# Substitutions in an antibody Fv against Diorhabda thioredoxin-2-like

Target, thioredoxin-2-like from Diorhabda: MKILCDRSINIYLNMLVKITDETHMQQQMTEYEQSDQLLVIEFFATWCAPCRAFAPKLAEIAETVPYVPFLLVDVDDCDEIAATYKVMATPYFIFLKRGQVVDKFAGANLEKFKNIIDEHSIAPETVTAVA

Starting Fv, with heavy (HC) and light (LC) chains each numbered sequentially: VH: QVQLVESGGGVVQPGRSLRLSCAASGFTFSSHMMHWVRQAPGKGLEWVAVMNQDGSFTDYVDSVKGRFTISRDNSKNTLYLQMNRLRAEDTAVYYCAREGIIPTKSGRFKQELGMDVWGQGTTVTVSS VL: DIQMTQSPSSLSASVGDRVTITCRASQGIDKFLGWYQQKPGKAPKRLIYAASKLASGVPSRFSGSGSGTEFTLTISSVQPEDFVTYYCLQDYTYPFTFGGGTKVEIK

Co-folded model of the target and the binder:
Amino acid sequence: MKILCDRSINIYLNMLVKITDETHMQQQMTEYEQSDQLLVIEFFATWCAPCRAFAPKLAEIAETVPYVPFLLVDVDDCDEIAATYKVMATPYFIFLKRGQVVDKFAGANLEKFKNIIDEHSIAPETVTAVA
Amino acid sequence: QVQLVESGGGVVQPGRSLRLSCAASGFTFSSHMMHWVRQAPGKGLEWVAVMNQDGSFTDYVDSVKGRFTISRDNSKNTLYLQMNRLRAEDTAVYYCAREGIIPTKSGRFKQELGMDVWGQGTTVTVSS
Amino acid sequence: DIQMTQSPSSLSASVGDRVTITCRASQGIDKFLGWYQQKPGKAPKRLIYAASKLASGVPSRFSGSGSGTEFTLTISSVQPEDFVTYYCLQDYTYPFTFGGGTKVEIK
Repeated sequence: MKILCDRSINIYLNMLVKITDETHMQQQMTEYEQSDQLLVIEFFATWCAPCRAFAPKLAEIAETVPYVPFLLVDVDDCDEIAATYKVMATPYFIFLKRGQVVDKFAGANLEKFKNIIDEHSIAPETVTAVA
Repeated sequence: QVQLVESGGGVVQPGRSLRLSCAASGFTFSSHMMHWVRQAPGKGLEWVAVMNQDGSFTDYVDSVKGRFTISRDNSKNTLYLQMNRLRAEDTAVYYCAREGIIPTKSGRFKQELGMDVWGQGTTVTVSS
Repeated sequence: DIQMTQSPSSLSASVGDRVTITCRASQGIDKFLGWYQQKPGKAPKRLIYAASKLASGVPSRFSGSGSGTEFTLTISSVQPEDFVTYYCLQDYTYPFTFGGGTKVEIK
């Protein structure tokens, strides 16, 4: 009982995960491929003022759904990843469950982002150790 | 020829509304973020609002939030500013401006680079 | 909001003089600063973007420098058409904010 509770707390992702390269991205995608957890990917650029404006709001939302992993992909650092997902504008969002895209959109649309989170996020029923 | 032409300015009493239009020509309007900037008589420039390419993102200077609404119709190559509950301090020349773009290092994206094309402005005067 | 402090508010110069205008940001804005020229009764015209890059069609006597919080526009040899007003703009975060302007006057 306590070990399961401790592992549930310990595996919550309270922080946004910045993707460093294709290997890191593949590891993250594989980790959540078989999960009912909502996975959120944001493609952003440091030169993109709408991305900078959205970042604090995304951080606030992430705190309210610590069981939802948020992957942040800089389109200049990770050009091949952005090309693979055919990202043409920033910010760009992809939402996945079990490796399948359940929604996606371009632009810093906070209301749409919140609605998708509310529709698809679920707290884990049973905790499996991550790692 | 790249051009922006504002219209819809005029003299109105406080509390009334005006709608400004900005007609774009000579470029792909839907590829650019668009801005409104104003200049009160004898004063400096003040940024007012922005809208991204498809209208999904907007932001405003605090003094106009809740009163002004930026919008665009990409099929008509036109940007709009709806100005409600106008105040004397809204008196200004209103410019629409195009955000400039150049290719990024990857060549896949277009970095936004300030306001590269401006209209001639339209004058809004709010007085009793 | 990021305040842009532009100085001087005005200056006098003779044709051929070197002119320097400064903008300071209230917080770091990296290189996201532009310089704009405005002639009386006309819309602004972009001179410099990304702190130091010259806009197309702008004479090479104009140059920009700086990053972070302090930025400079330099006119290496002022010409008769340059006796107008200049503004900096930070485009780092919304709301975008202009400096107060610098009027360059003929001595």

All structures and outcomes here come from computation, not experiment.

## LC D91Y/Y94P

Is this binder improved by LC D91Y/Y94P?

Prediction: It appears not; binding worsens greatly. In CDR-L3, LC D91 makes a backbone hydrogen bond to target R52, and LC Y94 rests on target A49 and A53. The mutant cannot be placed reliably, so its contacts are unknown. The starting design stays.

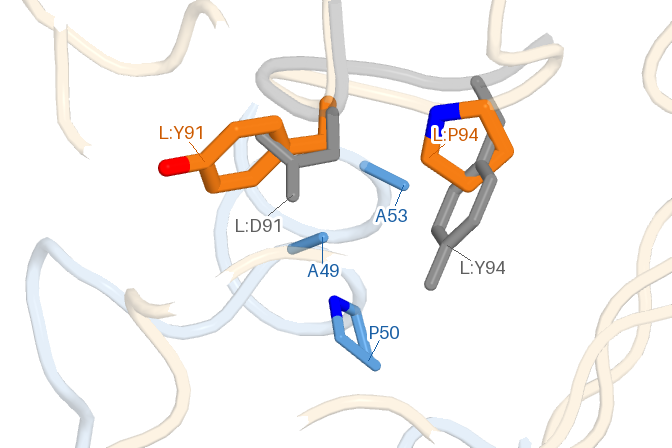
LC D91Y/Y94P near target A49, P50 and A53, with old side chains gray, new ones orange and the target blue. These views use one predicted model apiece and draw its polar contacts as dashes; a bond that most other predictions lack is treated as absent in the text.

## HC E112S/LC Y94Q

What's the verdict on HC E112S/LC Y94Q?

Prediction: Unfavourable, with weaker binding. HC E112, in CDR-H3, only grazes target W47, while LC Y94 covers two alanines that may suit glutamine poorly. No dependable pose emerges to test that idea, and both substitutions are dropped.

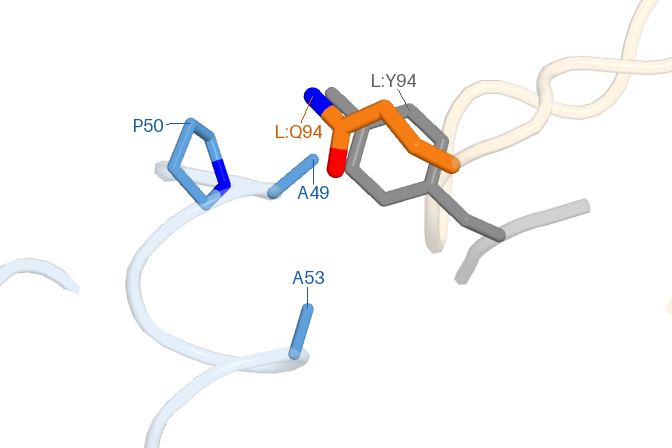
LC Y94Q near target A49, P50 and A53.

## HC S106Q/LC Y94G

What verdict would you give HC S106Q/LC Y94G for binding the target?

Prediction: Unfavourable; binding goes down. In CDR-H3, HC Q106 packs against target D79, which serine only brushed, but LC G94 has no side chain to cover target A49 and A53. HC F109 also leaves target A82. New contacts from HC E112 and LC F32 apparently cannot compensate, and neither substitution stays.

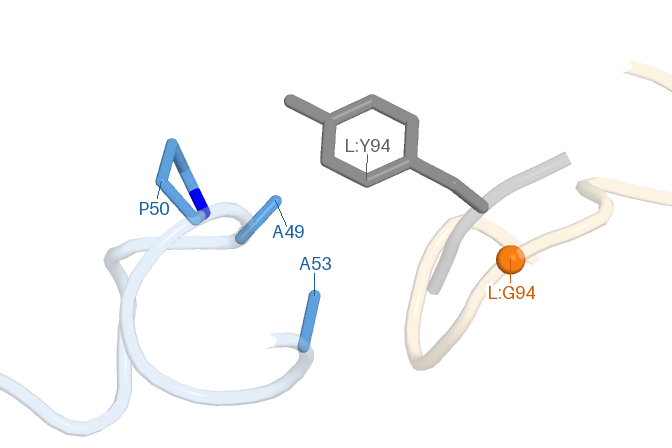
LC Y94G near target A49, P50 and A53.

## LC F32Y/Y94D

What's LC F32Y/Y94D likely to do to binding?

Prediction: Likely diminish it sharply. LC F32, in CDR-L1, lies against target W47 and gains a hydroxyl, while LC D94 would bring charge to a nonpolar patch. With the pose uncertain, neither can be singled out. Both are dropped.

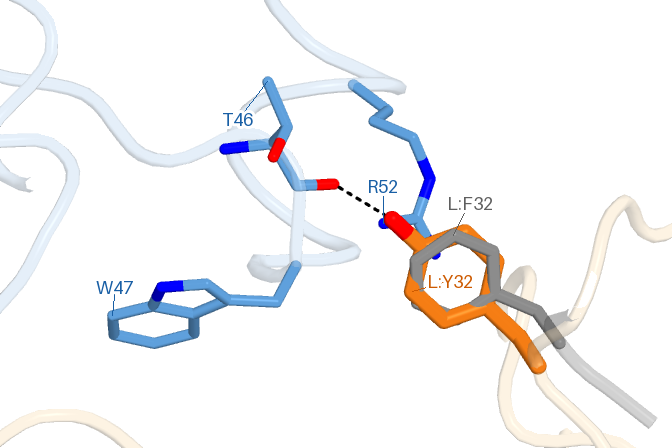
LC F32Y near target T46, W47 and R52.

## HC S106H/F109V

Does HC S106H/F109V lose or gain affinity relative to the best design so far?

Prediction: It gains affinity. HC H106 grazes target D79, as serine did. HC F109, also in CDR-H3, spreads over a largely nonpolar surface including target W47, V75, V87 and M88, whereas valine just brushes W47 and M88. These contacts do not explain the gain. Both substitutions carry forward.

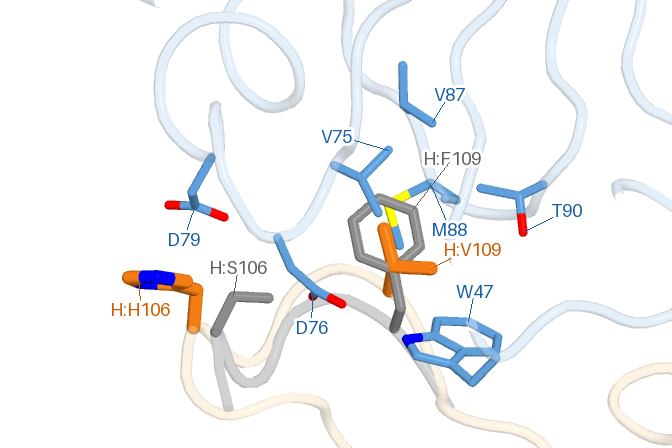
HC S106H/F109V near target W47, V75, D79, V87 and M88.

## LC F32Q

Is this binder improved by LC F32Q?

Prediction: It appears so, and greatly. The phenylalanine lies against target W47 and R52. Glutamine still packs on W47 and adds a hydrogen bond to its backbone, which phenylalanine's ring cannot make. That plausibly outweighs losing the bond between LC D91 and target R52. This becomes the best design so far.

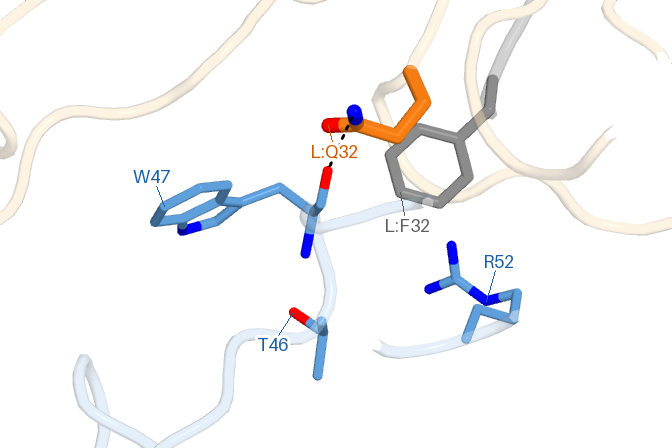
LC F32Q near target T46, W47 and R52.

## HC N52I/R108N

What's the verdict on HC N52I/R108N?

Prediction: Unfavourable, with weaker binding. In CDR-H2, HC N52 skims target A108, and isoleucine adds only glancing contact with P50 and G107. In CDR-H3, HC 108 packs against target M88 as either residue. The contacts leave the loss unexplained, and the pair is dropped.

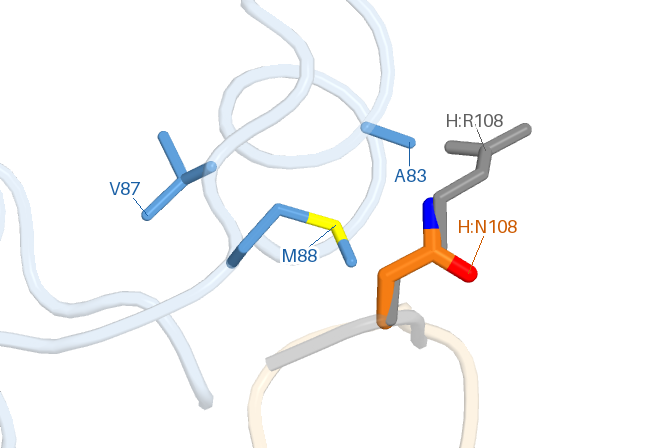
HC R108N near target A83, V87 and M88.

## LC Y92F/Y94R

What verdict would you give LC Y92F/Y94R for binding the target?

Prediction: Unfavourable; binding drops steeply. LC Y92, in CDR-L3, holds target R52 through packing and a backbone hydrogen bond. LC Y94 now covers target A49, P50 and A53, probably a poor home for arginine's charge. The mutant has no trustworthy pose and is discarded.

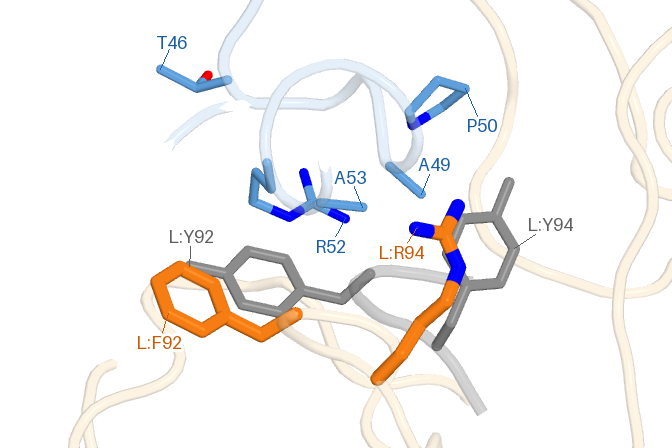
LC Y92F/Y94R near target A49, P50, R52 and A53.

## HC D54E/LC T93I

What's HC D54E/LC T93I likely to do to binding?

Prediction: Likely little or nothing. In CDR-H2, the longer HC E54 just reaches target A106 and G107, where aspartate had no lasting contact. In CDR-L3, LC I93 loses threonine's faint touch on target R52. Both positions seem peripheral, and neither substitution is kept.

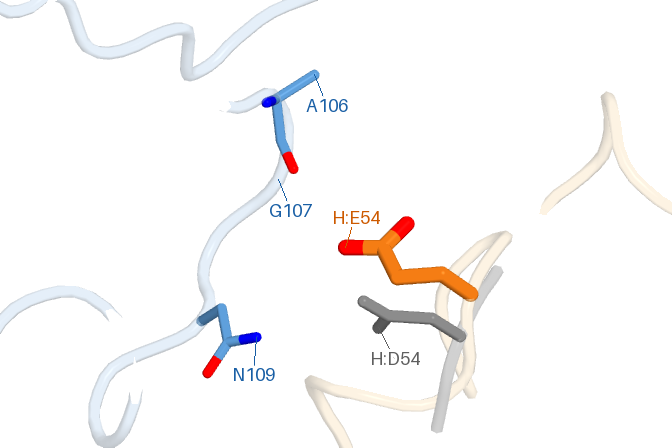
HC D54E near target A106, G107 and N109.

## LC D91P

Does LC D91P lose or gain affinity against the best design so far?

Prediction: It loses a great deal of affinity. Both residues merely graze target A49, and LC Q32 even gains a hydrogen bond to target R52, so contacts offer no explanation. Proline's rigid backbone may distort CDR-L3. Aspartate stays.

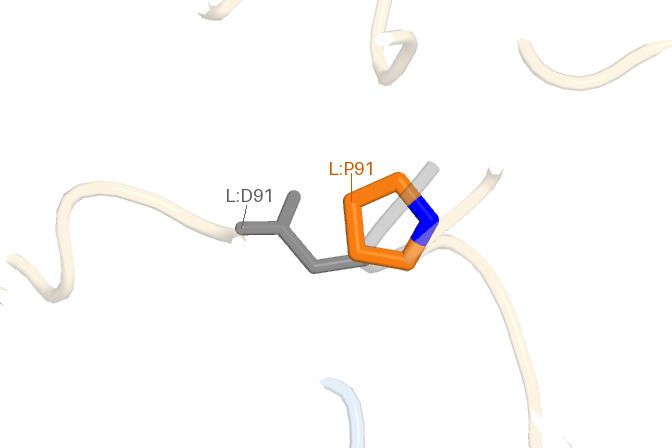
LC D91P, with no target residue close enough to draw.

## HC V109F/LC Y92F

Is this binder improved by HC V109F/LC Y92F?

Prediction: It appears not; binding worsens. HC V109 has by now settled against target W47, V75 and V87, while the restored phenylalanine only skims W47 and M88. LC F92 keeps tyrosine's contacts with target R52. Poorer fit at HC 109 is the likelier cause, though it is not isolated. Both are dropped.

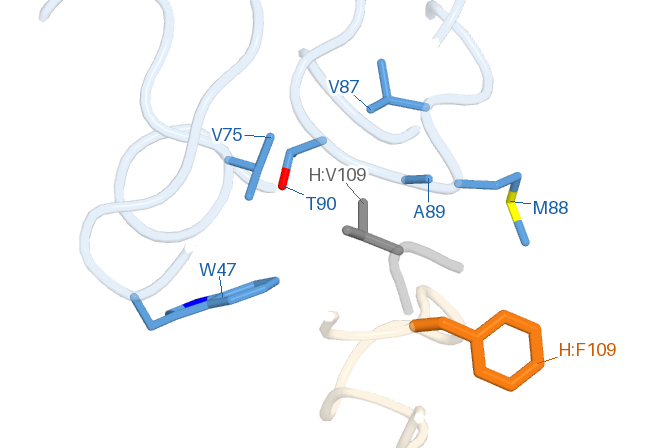
HC V109F near target W47, V75, V87 and M88.

## HC E112L/L113V

What's the verdict on HC E112L/L113V?

Prediction: Favourable; binding improves. In CDR-H3, HC L112 packs against target W47 and P50, which glutamate only brushed. HC 113 has no lasting target contact before or after. Removing a charge beside nonpolar rings may help, as may a change in loop shape. Both substitutions join the best design so far.

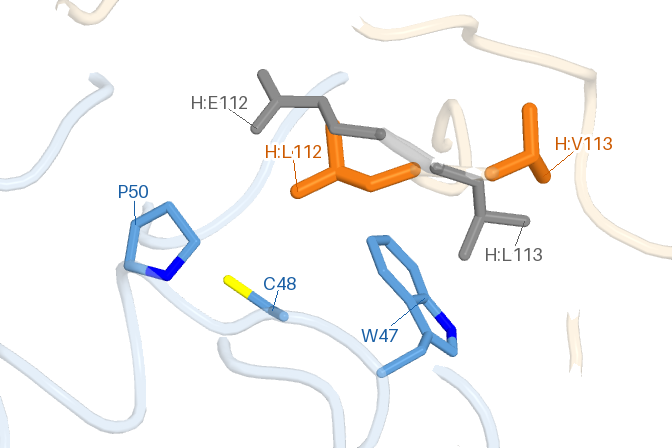
HC E112L/L113V near target W47, C48 and P50.

## LC Y94T

What verdict would you give LC Y94T for binding the target?

Prediction: Unfavourable; binding falls sharply. Tyrosine spans target A49, P50 and A53, but threonine scarcely reaches A53. HC F57 moves onto P50, yet HC L112 leaves it, and HC K110 loses its backbone hydrogen bond with target M88. This lone substitution suggests the broad ring steadies the wider interface. Tyrosine stays.

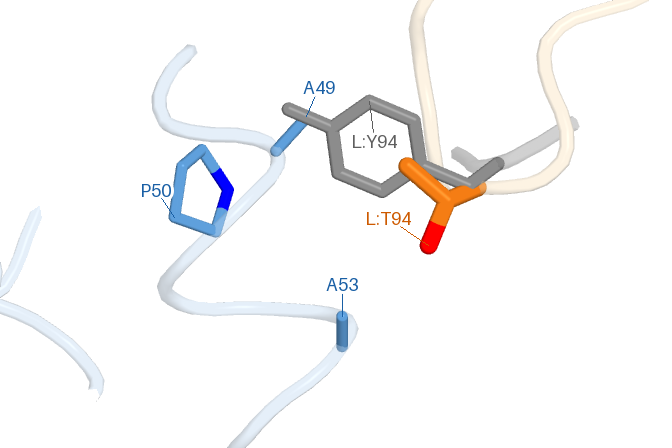
LC Y94T near target A49, P50 and A53.

## HC V109P/Q111G

What's HC V109P/Q111G likely to do to binding?

Prediction: Likely diminish it greatly. HC P109 trades target W47, V75 and V87 for M88, and HC G111 gives up most of glutamine's contact with W47. The pose shifts, breaking the backbone bond between HC K110 and target M88, although HC R108 gains a salt bridge with target D79. Proline and glycine probably reshape CDR-H3, and both are discarded.

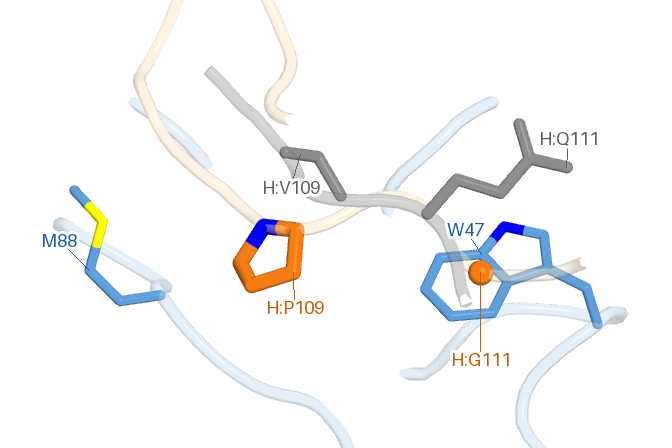
HC V109P/Q111G near target W47 and M88, with the old binder laid onto the new pose.

## LC Y92L/Y94R

Does LC Y92L/Y94R lose or gain affinity against the best design so far?

Prediction: It loses affinity heavily. The substitutions remove the rings lying against target R52 and over A49, P50 and A53. No reliable pose results, but the shared LC Y94R is a plausible cause of both this loss and the one with LC Y92F. Neither substitution stays.

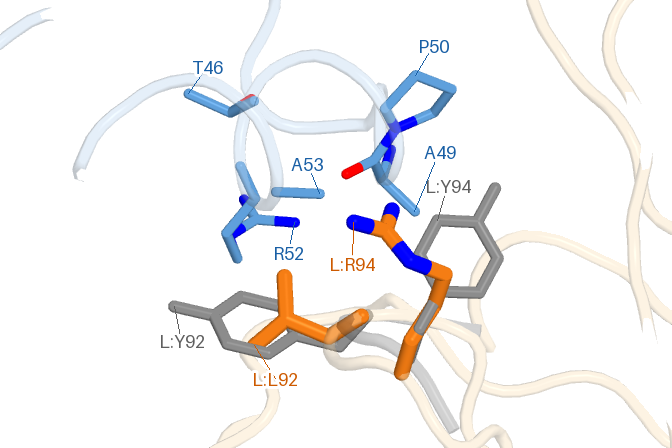
LC Y92L/Y94R near target A49, P50, R52 and A53, with the mutant laid onto the earlier pose.

## HC L112N

Is this binder improved by HC L112N?

Prediction: It appears not; little changes. Asparagine only grazes target W47, giving up leucine's packing on W47 and P50. That packing therefore seems dispensable, and the earlier gain may owe more to losing glutamate's charge or to HC L113V. Leucine stays.

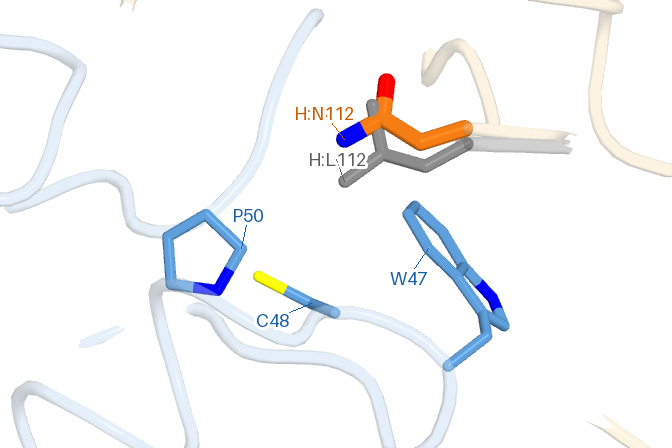
HC L112N near target W47, C48 and P50.

## What this target wants

The best design overall combines HC S106H/F109V/E112L/L113V with LC F32Q. It is predicted to bind far better than the start, with a confidently modelled interface.

Final sequence: VH: QVQLVESGGGVVQPGRSLRLSCAASGFTFSSHMMHWVRQAPGKGLEWVAVMNQDGSFTDYVDSVKGRFTISRDNSKNTLYLQMNRLRAEDTAVYYCAREGIIPTKHGRVKQLVGMDVWGQGTTVTVSS VL: DIQMTQSPSSLSASVGDRVTITCRASQGIDKQLGWYQQKPGKAPKRLIYAASKLASGVPSRFSGSGSGTEFTLTISSVQPEDFVTYYCLQDYTYPFTFGGGTKVEIK

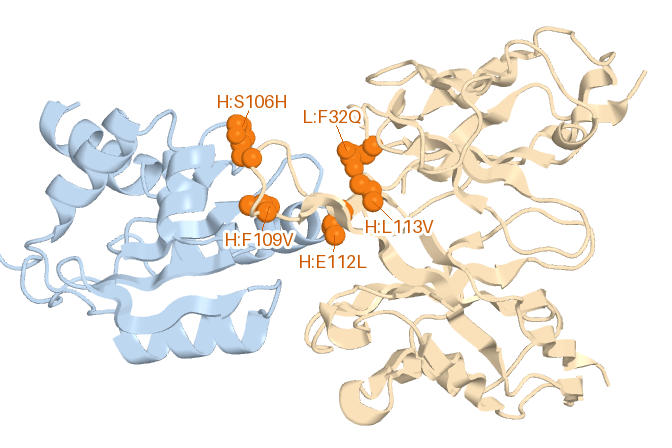
The final complex, with the target pale blue, the binder pale orange and the changed side chains as orange spheres.

The predictions favor a broad ring at LC 94 over target A49, P50 and A53. Every mutant replacing that tyrosine fares worse, although no other aromatic residue is tested. At target W47, they favor LC Q32, which both packs and hydrogen-bonds to the backbone, alongside HC Q111 and a compact nonpolar HC V109 that also reaches V75 and V87. HC 112 accepts uncharged leucine or asparagine.

Around this core, the model has LC Y92 holding target R52, HC H106 hydrogen-bonding to D79, and the HC K110 backbone pairing with M88. Nonpolar HC M33, HC F57 and LC F96 cover target P50, A53 and A49, respectively.

The predictions argue against small or charged residues at LC 94, proline at LC 91, and proline with glycine at HC 109 and 111. A new hydrogen bond or salt bridge is unlikely to make up for disturbing these loops.